# Redesigning an antibody Fv against a CENP-V/GFA domain protein

The target is a CENP-V/GFA domain-containing protein from leotiomyceta: MEGTCLCGAVTVTINDSELFSRPRGHLCHCLNCRKTASSAFGSNLAIESEKVTIKGAENMNVYADYDTTSGKCVRRHFCKTCGNPIQSIAEAYPGKTILKMGIFEKVMTPEWESFVKDRHPWISGLEGAVQFKAESGGEKV

The starting Fv, numbered sequentially along its heavy (H:) and light (L:) chains: VH: EVQLLESGGGLVQPGGSLRLSCAASGLTFSSSSMTWVRQAPGKGLEWVSGIESYLGLTYYADSVKGRFTISRDNSKNTLYLQMNSLRAEDTAVYYCAKEDYDKGYFDYWGQGTLVTVSS VL: DIQMTQSPSSLSASVGDRVTITCRSSQGIKKGVAWYQQKPEKAPQSLIYAADKLPSGVPSRFSGSGSGTDFTLTISNLQPEDFATYYCQQGALYPYTFGGGTKVEIK

Co-folded model of the target and the binder:
């Protein structure tokens, strides 16, 4: 499956034959993910880095975000021409990249939501998705 | 014990080429992000290039972009810097460093190798 | 590119003194600053990351502060081994950049 940034300078290919049969996408409601997505929430896929190919990587820059809940740096990659968010790399997901799914035409159904304590009150929880109060894998609500 | 050992420095004419190596030990090289930092004689530090371990993405200072190429060989635990079209202002001690990717600082450094570009 | 303006370029101090070194970025970078110590003919060593956090093994007399554009390294109770050159470095956006350095000399 292939996605591109808005201007086309960066192309991301997901090489996974089980992408839609073994979904692992999630929504994140934290303020940093809302800012990154420029949206009411972030739409993410945490996937093994070896399954991801990026063409045009020289057209990305990285914002090293030290102001995080964990106190650890999250490296947020974006197209330096059009500003489109591409991926984030964080210690919480070792060996994986967090793809920003807005660059793809098709997005698998998210399996969980994180930071639902920060969800806007006019947004309902996604039916069938696990609801985490904060970090993925933490306290459920 | 982490050790980083640079080699391949020397005297080269303007317009020439040189390849630096950095041999790493005491760390899991394939999962380590690596960088080159240089220091001209009597001057401050200048970041040159980095290669991240995650997707192998590479980044360059504007002063070297298009002329220098960072690469790595994980089977040899070795970082490389291919320097082409060398200029007098590239004269410096070149340090190899390991980046702590989560904390965003260079936690281990080599002792450096001197590159002199002059006629 | 983000410029890092470091001051002073040098200072003289006595053992036991409190010294302060400042660094200003040309744009907001929140806490994206690290500090390094370099002794003559040696590689740099890390002192501070994320503006105010100490790596393991760094003496507690070193501290960092600041956010946004203005950052400070403070050395309390200066020791003989602290006479060195200090550099700030922004790690928020590529290309990363260093300040011009501050040489701390014995009075």
């Amino acid at each position: 499956m292939e996605g591109t940034c808005l201007c086309g300078a960066v192309t991301v290919t997901i090489n996974d034959s089980e992408l839609f049969s073994r979904p692992r996408g999630h929504l994140c409601h934290c303020l940093n993910c809302r800012k990154t997505a420029s949206s009411a929430f972030g739409s993410n896929l945490a996937i093994e880095s070896e399954k991801v190919t990026i063409k045009g990587a020289e057209n990305m820059n990285v914002y090293a975000d030290y102001d995080t809940t964990s106190g650890k740096c999250v490296r947020r990659h974006f197209c330096k021409t059009c500003g489109n968010p591409i991926q984030s790399i964080a210690e919480a997901y070792p060996g994986k990249t967090i793809l920003k799914m807005g660059i793809f035409e098709k997005v698998m159904t998210p399996e969980w939501e994180s930071f639902v304590k920060d969800r806007h009150p006019w947004i309902s929880g996604l039916e069938g998705a696990v609801q985490f109060k904060a970090e993925s894998g933490g306290e459920k609500v | 014990e982490v050790q980083l050992l640079e080699s391949g420095g020397g005297l080269v004419q303007p317009g020439g080429s040189l390849r630096l190596s950095c041999a790493a030990s005491g760390l899991t090289f394939s999962s380590s992000s690596m960088t080159w930092v240089r220091q001209a004689p009597g001057k401050g530090l200048e970041w040159v290039s980095g290669i991240e371990s995650y997707l192998g993405l590479t980044y360059y200072a504007d002063s070297v972009k298009g002329r220098f190429t960072i690469s790595r060989d994980n089977s040899k635990n070795t970082l490389y810097l291919q320097m082409n079209s060398l200029r007098a202002e590239d004269t410096a001690v070149y340090y190899c460093a390991k980046e702590d990717y989560d904390k965003g600082y260079f936690d281990y450094w080599g002792q450096g190798t001197l590159v002199t570009v002059s006629s | 590119d983000i410029q890092m303006t470091q001051s002073p370029s040098s200072l003289s101090a006595s053992v036991g003194d409190r010294v302060t070194i400042t660094c200003r970025s040309s744009q907001g970078i929140k806490k994206g600053v690290a500090w390094y110590q370099q002794k003559p003919e040696k590689a740099p060593q890390s002192l501070i990351y994320a503006a105010d956090k100490l790596p393991s093994g760094v003496p507690s007399r070193f501290s960092g502060s600041g956010s946004g554009t203005d950052f400070t390294l403070t050395i309390s109770n200066l020791q003989p081994e602290d006479f060195a050159t200090y550099y700030c470095q922004q790690g928020a956006l590529y290309p990363y950049t260093f300040g011009g350095g501050t040489k701390v000399e014995i009075k």

Every structure and binding outcome here is computed rather than measured.

## Round 1: H:Tyr101 and H:Lys103

Problem: Is predicted binding gained or reduced with H:Tyr101 to Pro and H:Lys103 to Arg?

Solution: Neither; it is about the same, so the starting design remains the baseline. In CDR-H3, H:Tyr101 rests against the target's Arg75 and Ile89 and makes a backbone hydrogen bond to Arg75 (unprefixed residues are always the target's). Proline trades these for contact with Glu91, while H:103 only grazes Tyr66 either way. New contact between H:Glu52 and His77 may offset the losses.

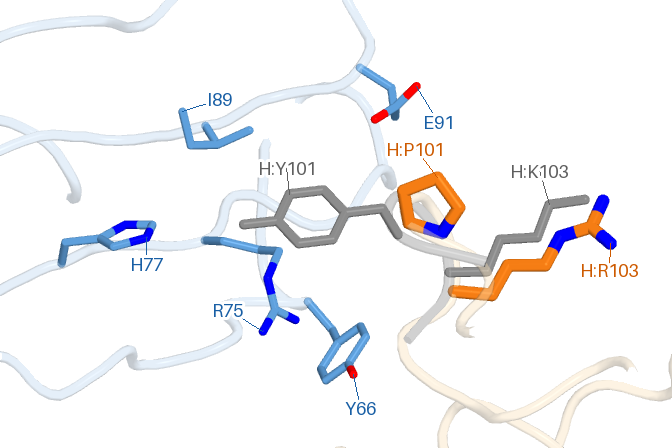
H:Tyr101 to Pro and H:Lys103 to Arg near Tyr66, Arg75, Ile89 and Glu91, with old side chains gray, new ones orange and target residues blue. Throughout, dashed lines are the polar contacts of just the one model drawn; the text counts only contacts that most of the models share.

## Round 2: H:Ser33 and L:Lys30

Problem: Following H:Ser33 to Trp and L:Lys30 to Arg, how does predicted binding compare with the baseline?

Solution: It is better, and both replacements carry forward. Serine in CDR-H1 has no steady partner, whereas tryptophan reaches Arg75 and Ile89. Its broad ring suits both arginine's flat, charged tip and isoleucine's hydrocarbon. In CDR-L1, arginine preserves the salt bridge to Asp67 but approaches the like-charged Lys35. Tryptophan looks the likelier contributor, though the pair is not separated.

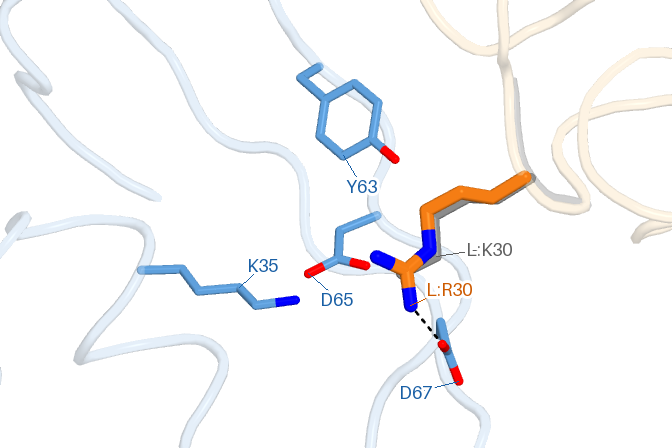
L:Lys30 to Arg beside Lys35, Tyr63, Asp65 and Asp67.

## Round 3: H:Leu55 and H:Glu99

Problem: Would H:Leu55 to Phe and H:Glu99 to Tyr strengthen the modelled grip?

Solution: No, they weaken it greatly, and the baseline stands. Phenylalanine extends CDR-H2's contact beyond Ser49 to Val52, Ile54, Gln87, Ile89 and Thr97. Tyrosine exchanges the salt bridge to Arg75 for hydrogen bonds to Arg75 and Tyr66. Yet H:Trp33 loses Ile89 and H:Glu52 loses His77, suggesting that the added rings displace useful neighbors.

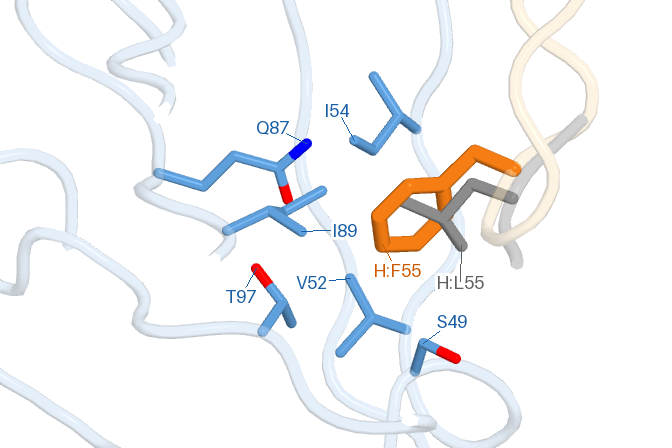
H:Leu55 to Phe among Ser49, Val52, Ile54, Gln87, Ile89 and Thr97.

## Round 4: H:Tyr101 and L:Tyr96

Problem: Assume H:Tyr101 to Asp and L:Tyr96 to Asp are introduced. Is binding predicted to drop?

Solution: Yes, it is predicted to drop, so neither is kept. H:Tyr101, which now leans on Glu91, becomes a negative charge beside that acid and loses its backbone bond to Arg75. In CDR-L3, L:Tyr96 also hydrogen-bonds to Arg75, but the shorter aspartate finds no lasting partner. Repulsion and lost bonds could both contribute.

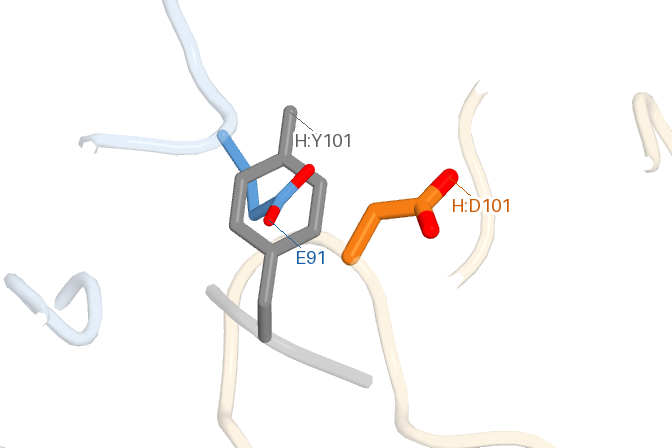
H:Tyr101 to Asp beside Glu91, with the old binder laid onto the new pose.

## Round 5: H:Leu57 and H:Lys103

Problem: In which direction do H:Leu57 to Trp and H:Lys103 to Asn shift predicted affinity?

Solution: Sharply downward, and both are dropped. H:Leu57 in CDR-H2 only brushes Ala57, Met60, His77 and Gln87, while H:Lys103 skims Tyr66 and Cys73. The variant cannot be placed reliably on the target. Tryptophan may be too bulky here, but those faint contacts do not explain the loss.

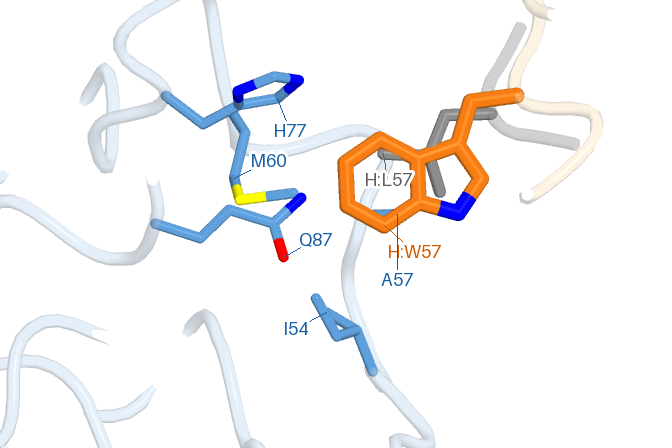
H:Leu57 to Trp near Ile54, Ala57, Met60, His77 and Gln87.

## Round 6: L:Gly91 and L:Tyr94

Problem: Is computed binding gained or reduced with L:Gly91 to Tyr and L:Tyr94 to Ser?

Solution: Greatly reduced, leaving the baseline unchanged. Both sit in CDR-L3. Tyrosine at L:91 touches Tyr66, but the backbone hydrogen bonds to that residue from L:91 and H:Gly104 disappear. Serine at L:94 keeps the backbone bond to Asn61 while giving up Val62. The loop may be crowded at one position and underfilled at the other.

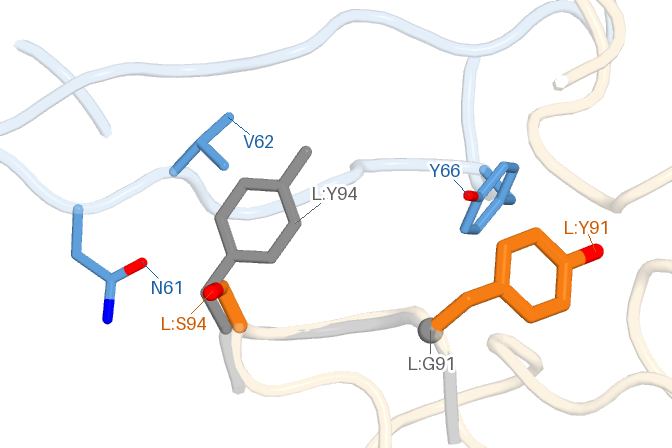
L:Gly91 to Tyr and L:Tyr94 to Ser with Asn61, Val62 and Tyr66.

## Round 7: H:Tyr101 and H:Asp102

Problem: Following H:Tyr101 to Asn and H:Asp102 to Glu, how does modelled binding compare with the baseline?

Solution: It is comparable, so the baseline stays. Asparagine loses the backbone bond to Arg75 but hydrogen-bonds to Glu91. The longer glutamate at H:102 adds a salt bridge to Lys72 and retains the backbone pairing with Cys73, though it still sits near the like-charged Glu91. Gains and losses appear to cancel.

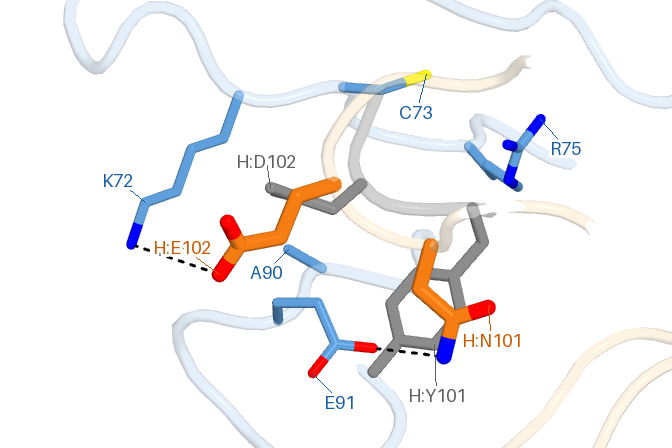
H:Tyr101 to Asn and H:Asp102 to Glu near Lys72, Cys73, Arg75 and Glu91.

## Round 8: L:Tyr94 and L:Tyr96

Problem: Would L:Tyr94 to Asp and L:Tyr96 to His strengthen the predicted grip?

Solution: No, it becomes far weaker, and both tyrosines stay. In the baseline, L:Tyr94 covers Val62 and bonds to Asn61 through the backbone, while L:Tyr96 bonds to Arg75. The variant yields no trustworthy complex to inspect. Plausibly, aspartate suits the nonpolar valine poorly and histidine lacks tyrosine's reach.

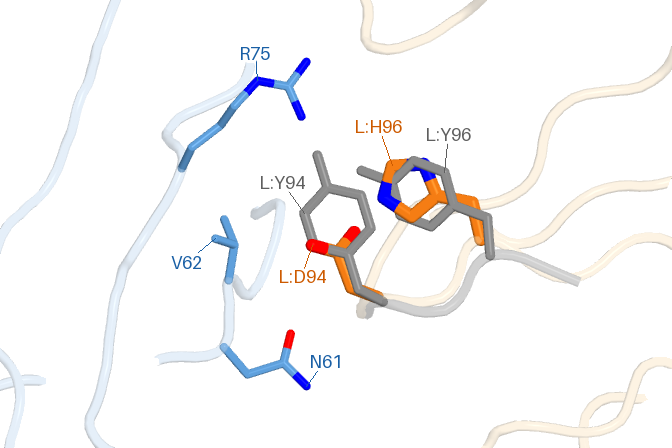
L:Tyr94 to Asp and L:Tyr96 to His with Asn61, Val62 and Arg75.

## Round 9: H:Leu55 and H:Tyr101

Problem: Assume H:Leu55 to Tyr and H:Tyr101 to Trp are introduced. Is binding predicted to drop?

Solution: Yes, steeply, and the pair is discarded. The old residues meet Ser49 (H:55) and Arg75 and Glu91 (H:101), but the new arrangement is too uncertain to read. Either larger ring could be responsible, although this echoes round 3, which also puts an aromatic at H:55.

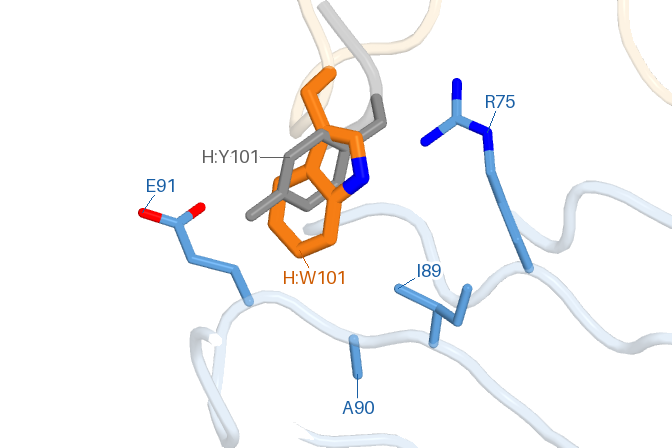
H:Tyr101 to Trp near Arg75, Ile89, Ala90 and Glu91.

## Round 10: H:Tyr59

Problem: In which direction does H:Tyr59 to Thr shift expected affinity?

Solution: Downward, so tyrosine stays. Its ring extends from CDR-H2 to Val62, which the shorter threonine no longer holds. H:Glu52 also loses contact with His77. As a lone replacement, this shows that the position matters, probably because the ring covers a nonpolar part of the target's strand.

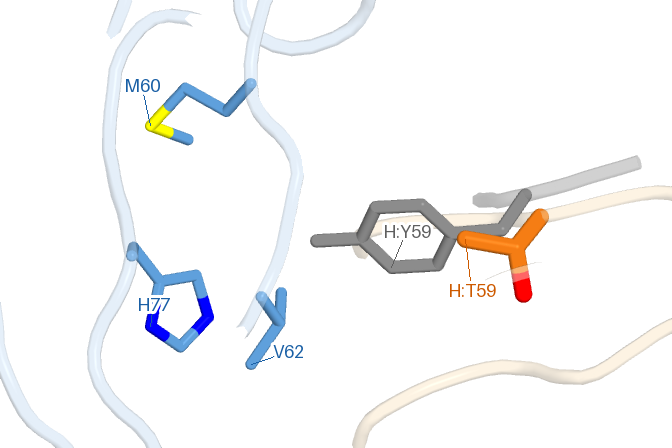
H:Tyr59 to Thr near Met60, Val62 and His77.

## Round 11: H:Trp33 and H:Tyr101

Problem: Is predicted binding gained or reduced with H:Trp33 to Thr and H:Tyr101 to Ile?

Solution: Reduced by a wide margin, and neither is kept. Threonine surrenders tryptophan's hold on Arg75 and Ile89. Isoleucine touches Arg75 and Glu91 but lacks the backbone bond to Arg75. New polar links to that arginine from H:Glu52 and L:Tyr94 evidently do not compensate. Since H:101 tolerates other residues in rounds 1 and 7, losing tryptophan is the likelier cause.

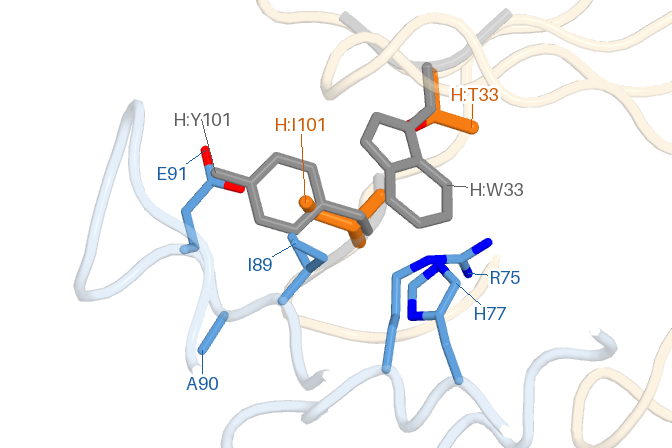
H:Trp33 to Thr and H:Tyr101 to Ile around Arg75, His77, Ile89 and Glu91.

## Round 12: H:Tyr101 and H:Lys103

Problem: Following H:Tyr101 to Trp and H:Lys103 to Arg, how does computed binding compare with the baseline?

Solution: It is better, and this becomes the new baseline. Tryptophan keeps the backbone bond to Arg75 and spreads beyond Glu91 onto Arg75, Ile89 and Ala90. Arginine, replacing a marginal lysine, only comes near the like-charged Lys72. The wider ring is therefore the plausible source of the gain, though it is not isolated. That also casts more suspicion on H:Tyr55 in round 9.

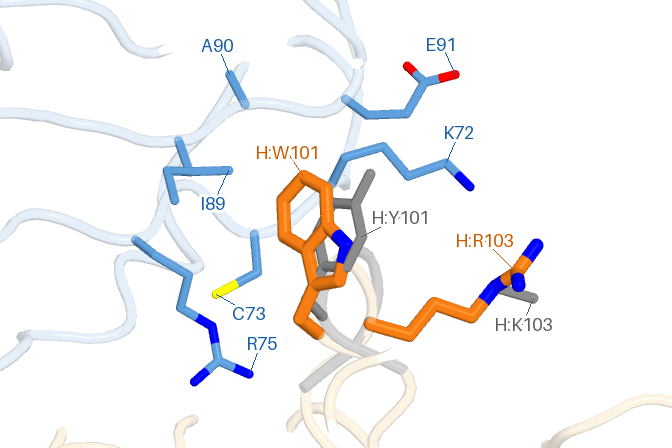
H:Tyr101 to Trp and H:Lys103 to Arg with Lys72, Arg75, Ile89, Ala90 and Glu91.

## Round 13: H:Glu99

Problem: Would H:Glu99 to Asp strengthen the modelled grip?

Solution: Yes, it does, and aspartate carries forward. Shortening this CDR-H3 acid reduces its salt bridge with Arg75 to a glancing contact, and H:Gly104 loses its backbone bond to Tyr66. The contacts do not explain the gain. Perhaps a smaller side chain leaves more room around Arg75, now flanked by two tryptophans.

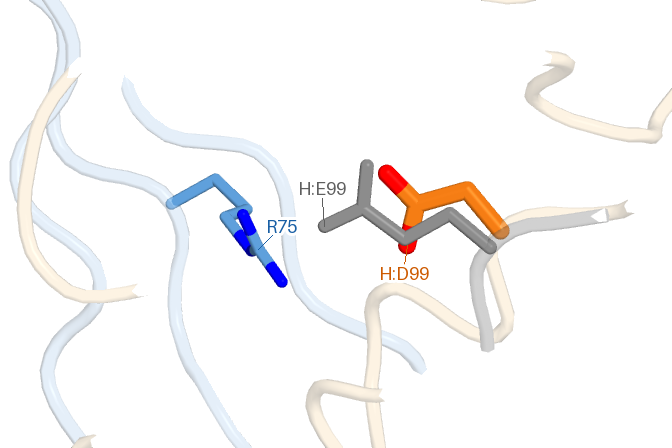
H:Glu99 to Asp beside Arg75.

## Round 14: H:Asp102 and L:Tyr94

Problem: Assume H:Asp102 to Leu and L:Tyr94 to Glu are introduced. Is binding predicted to drop?

Solution: Yes, and the baseline holds. Leucine keeps the Cys73 backbone pairing and removes the like charge near Glu91, but forfeits the salt bridge that H:Asp102 now makes with Lys72. Glutamate retains the Asn61 and Val62 contacts, though it puts a charge beside valine. Elsewhere, H:Trp33 loses Ile89, H:Trp101 loses Glu91 and L:Arg30 loses its Asp67 salt bridge, suggesting a wider loosening.

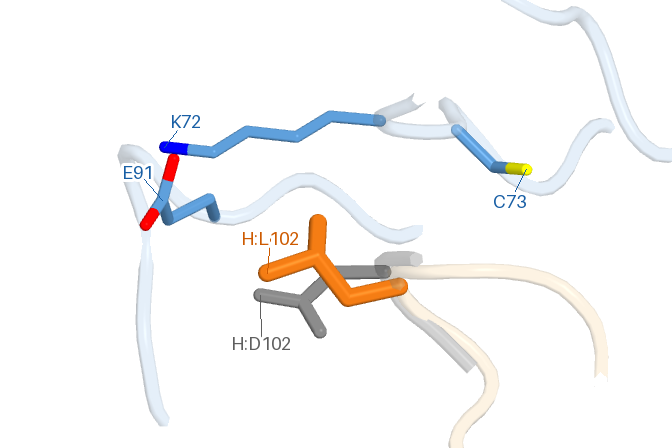
H:Asp102 to Leu with Lys72, Cys73 and Glu91.

## What this target wants

The best design comes from round 13 and is predicted to bind far better than the start, with a confidently modelled interface. It carries H:Trp33, H:Asp99, H:Trp101, H:Arg103 and L:Arg30.

Its sequence: VH: EVQLLESGGGLVQPGGSLRLSCAASGLTFSSSWMTWVRQAPGKGLEWVSGIESYLGLTYYADSVKGRFTISRDNSKNTLYLQMNSLRAEDTAVYYCAKDDWDRGYFDYWGQGTLVTVSS VL: DIQMTQSPSSLSASVGDRVTITCRSSQGIRKGVAWYQQKPEKAPQSLIYAADKLPSGVPSRFSGSGSGTDFTLTISNLQPEDFATYYCQQGALYPYTFGGGTKVEIK

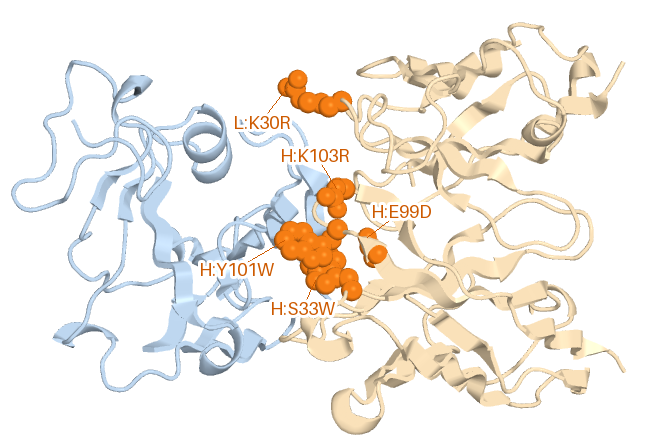
The final complex, with the target pale blue, the binder pale orange and side chains that differ from the start as orange spheres.

The predictions favor broad aromatic cover over the target's Arg75 and Ile89, supplied by tryptophans at H:33 and H:101. Around Arg75, they prefer the short aspartate to glutamate at H:99 and retain a hydrogen-bonding tyrosine at L:96. Tyrosines at H:59 and L:94 cover Val62, while L:Leu93 meets Tyr63 and Phe78.

The favored design also pairs charges, with an acid at H:102 facing Lys72 and a base at L:30 facing Asp67. Backbone hydrogen bonds link H:102 to Cys73, L:92 to Ala64 and L:94 to Asn61.

With the caveat that most replacements come in pairs, the predictions argue against bulky rings at H:55, H:57, H:99 and L:91, an acid at H:101 beside Glu91, and smaller or charged substitutes for the interface aromatics at H:33, H:59, L:94 and L:96. Extra contacts seem to help most when they leave this core in place.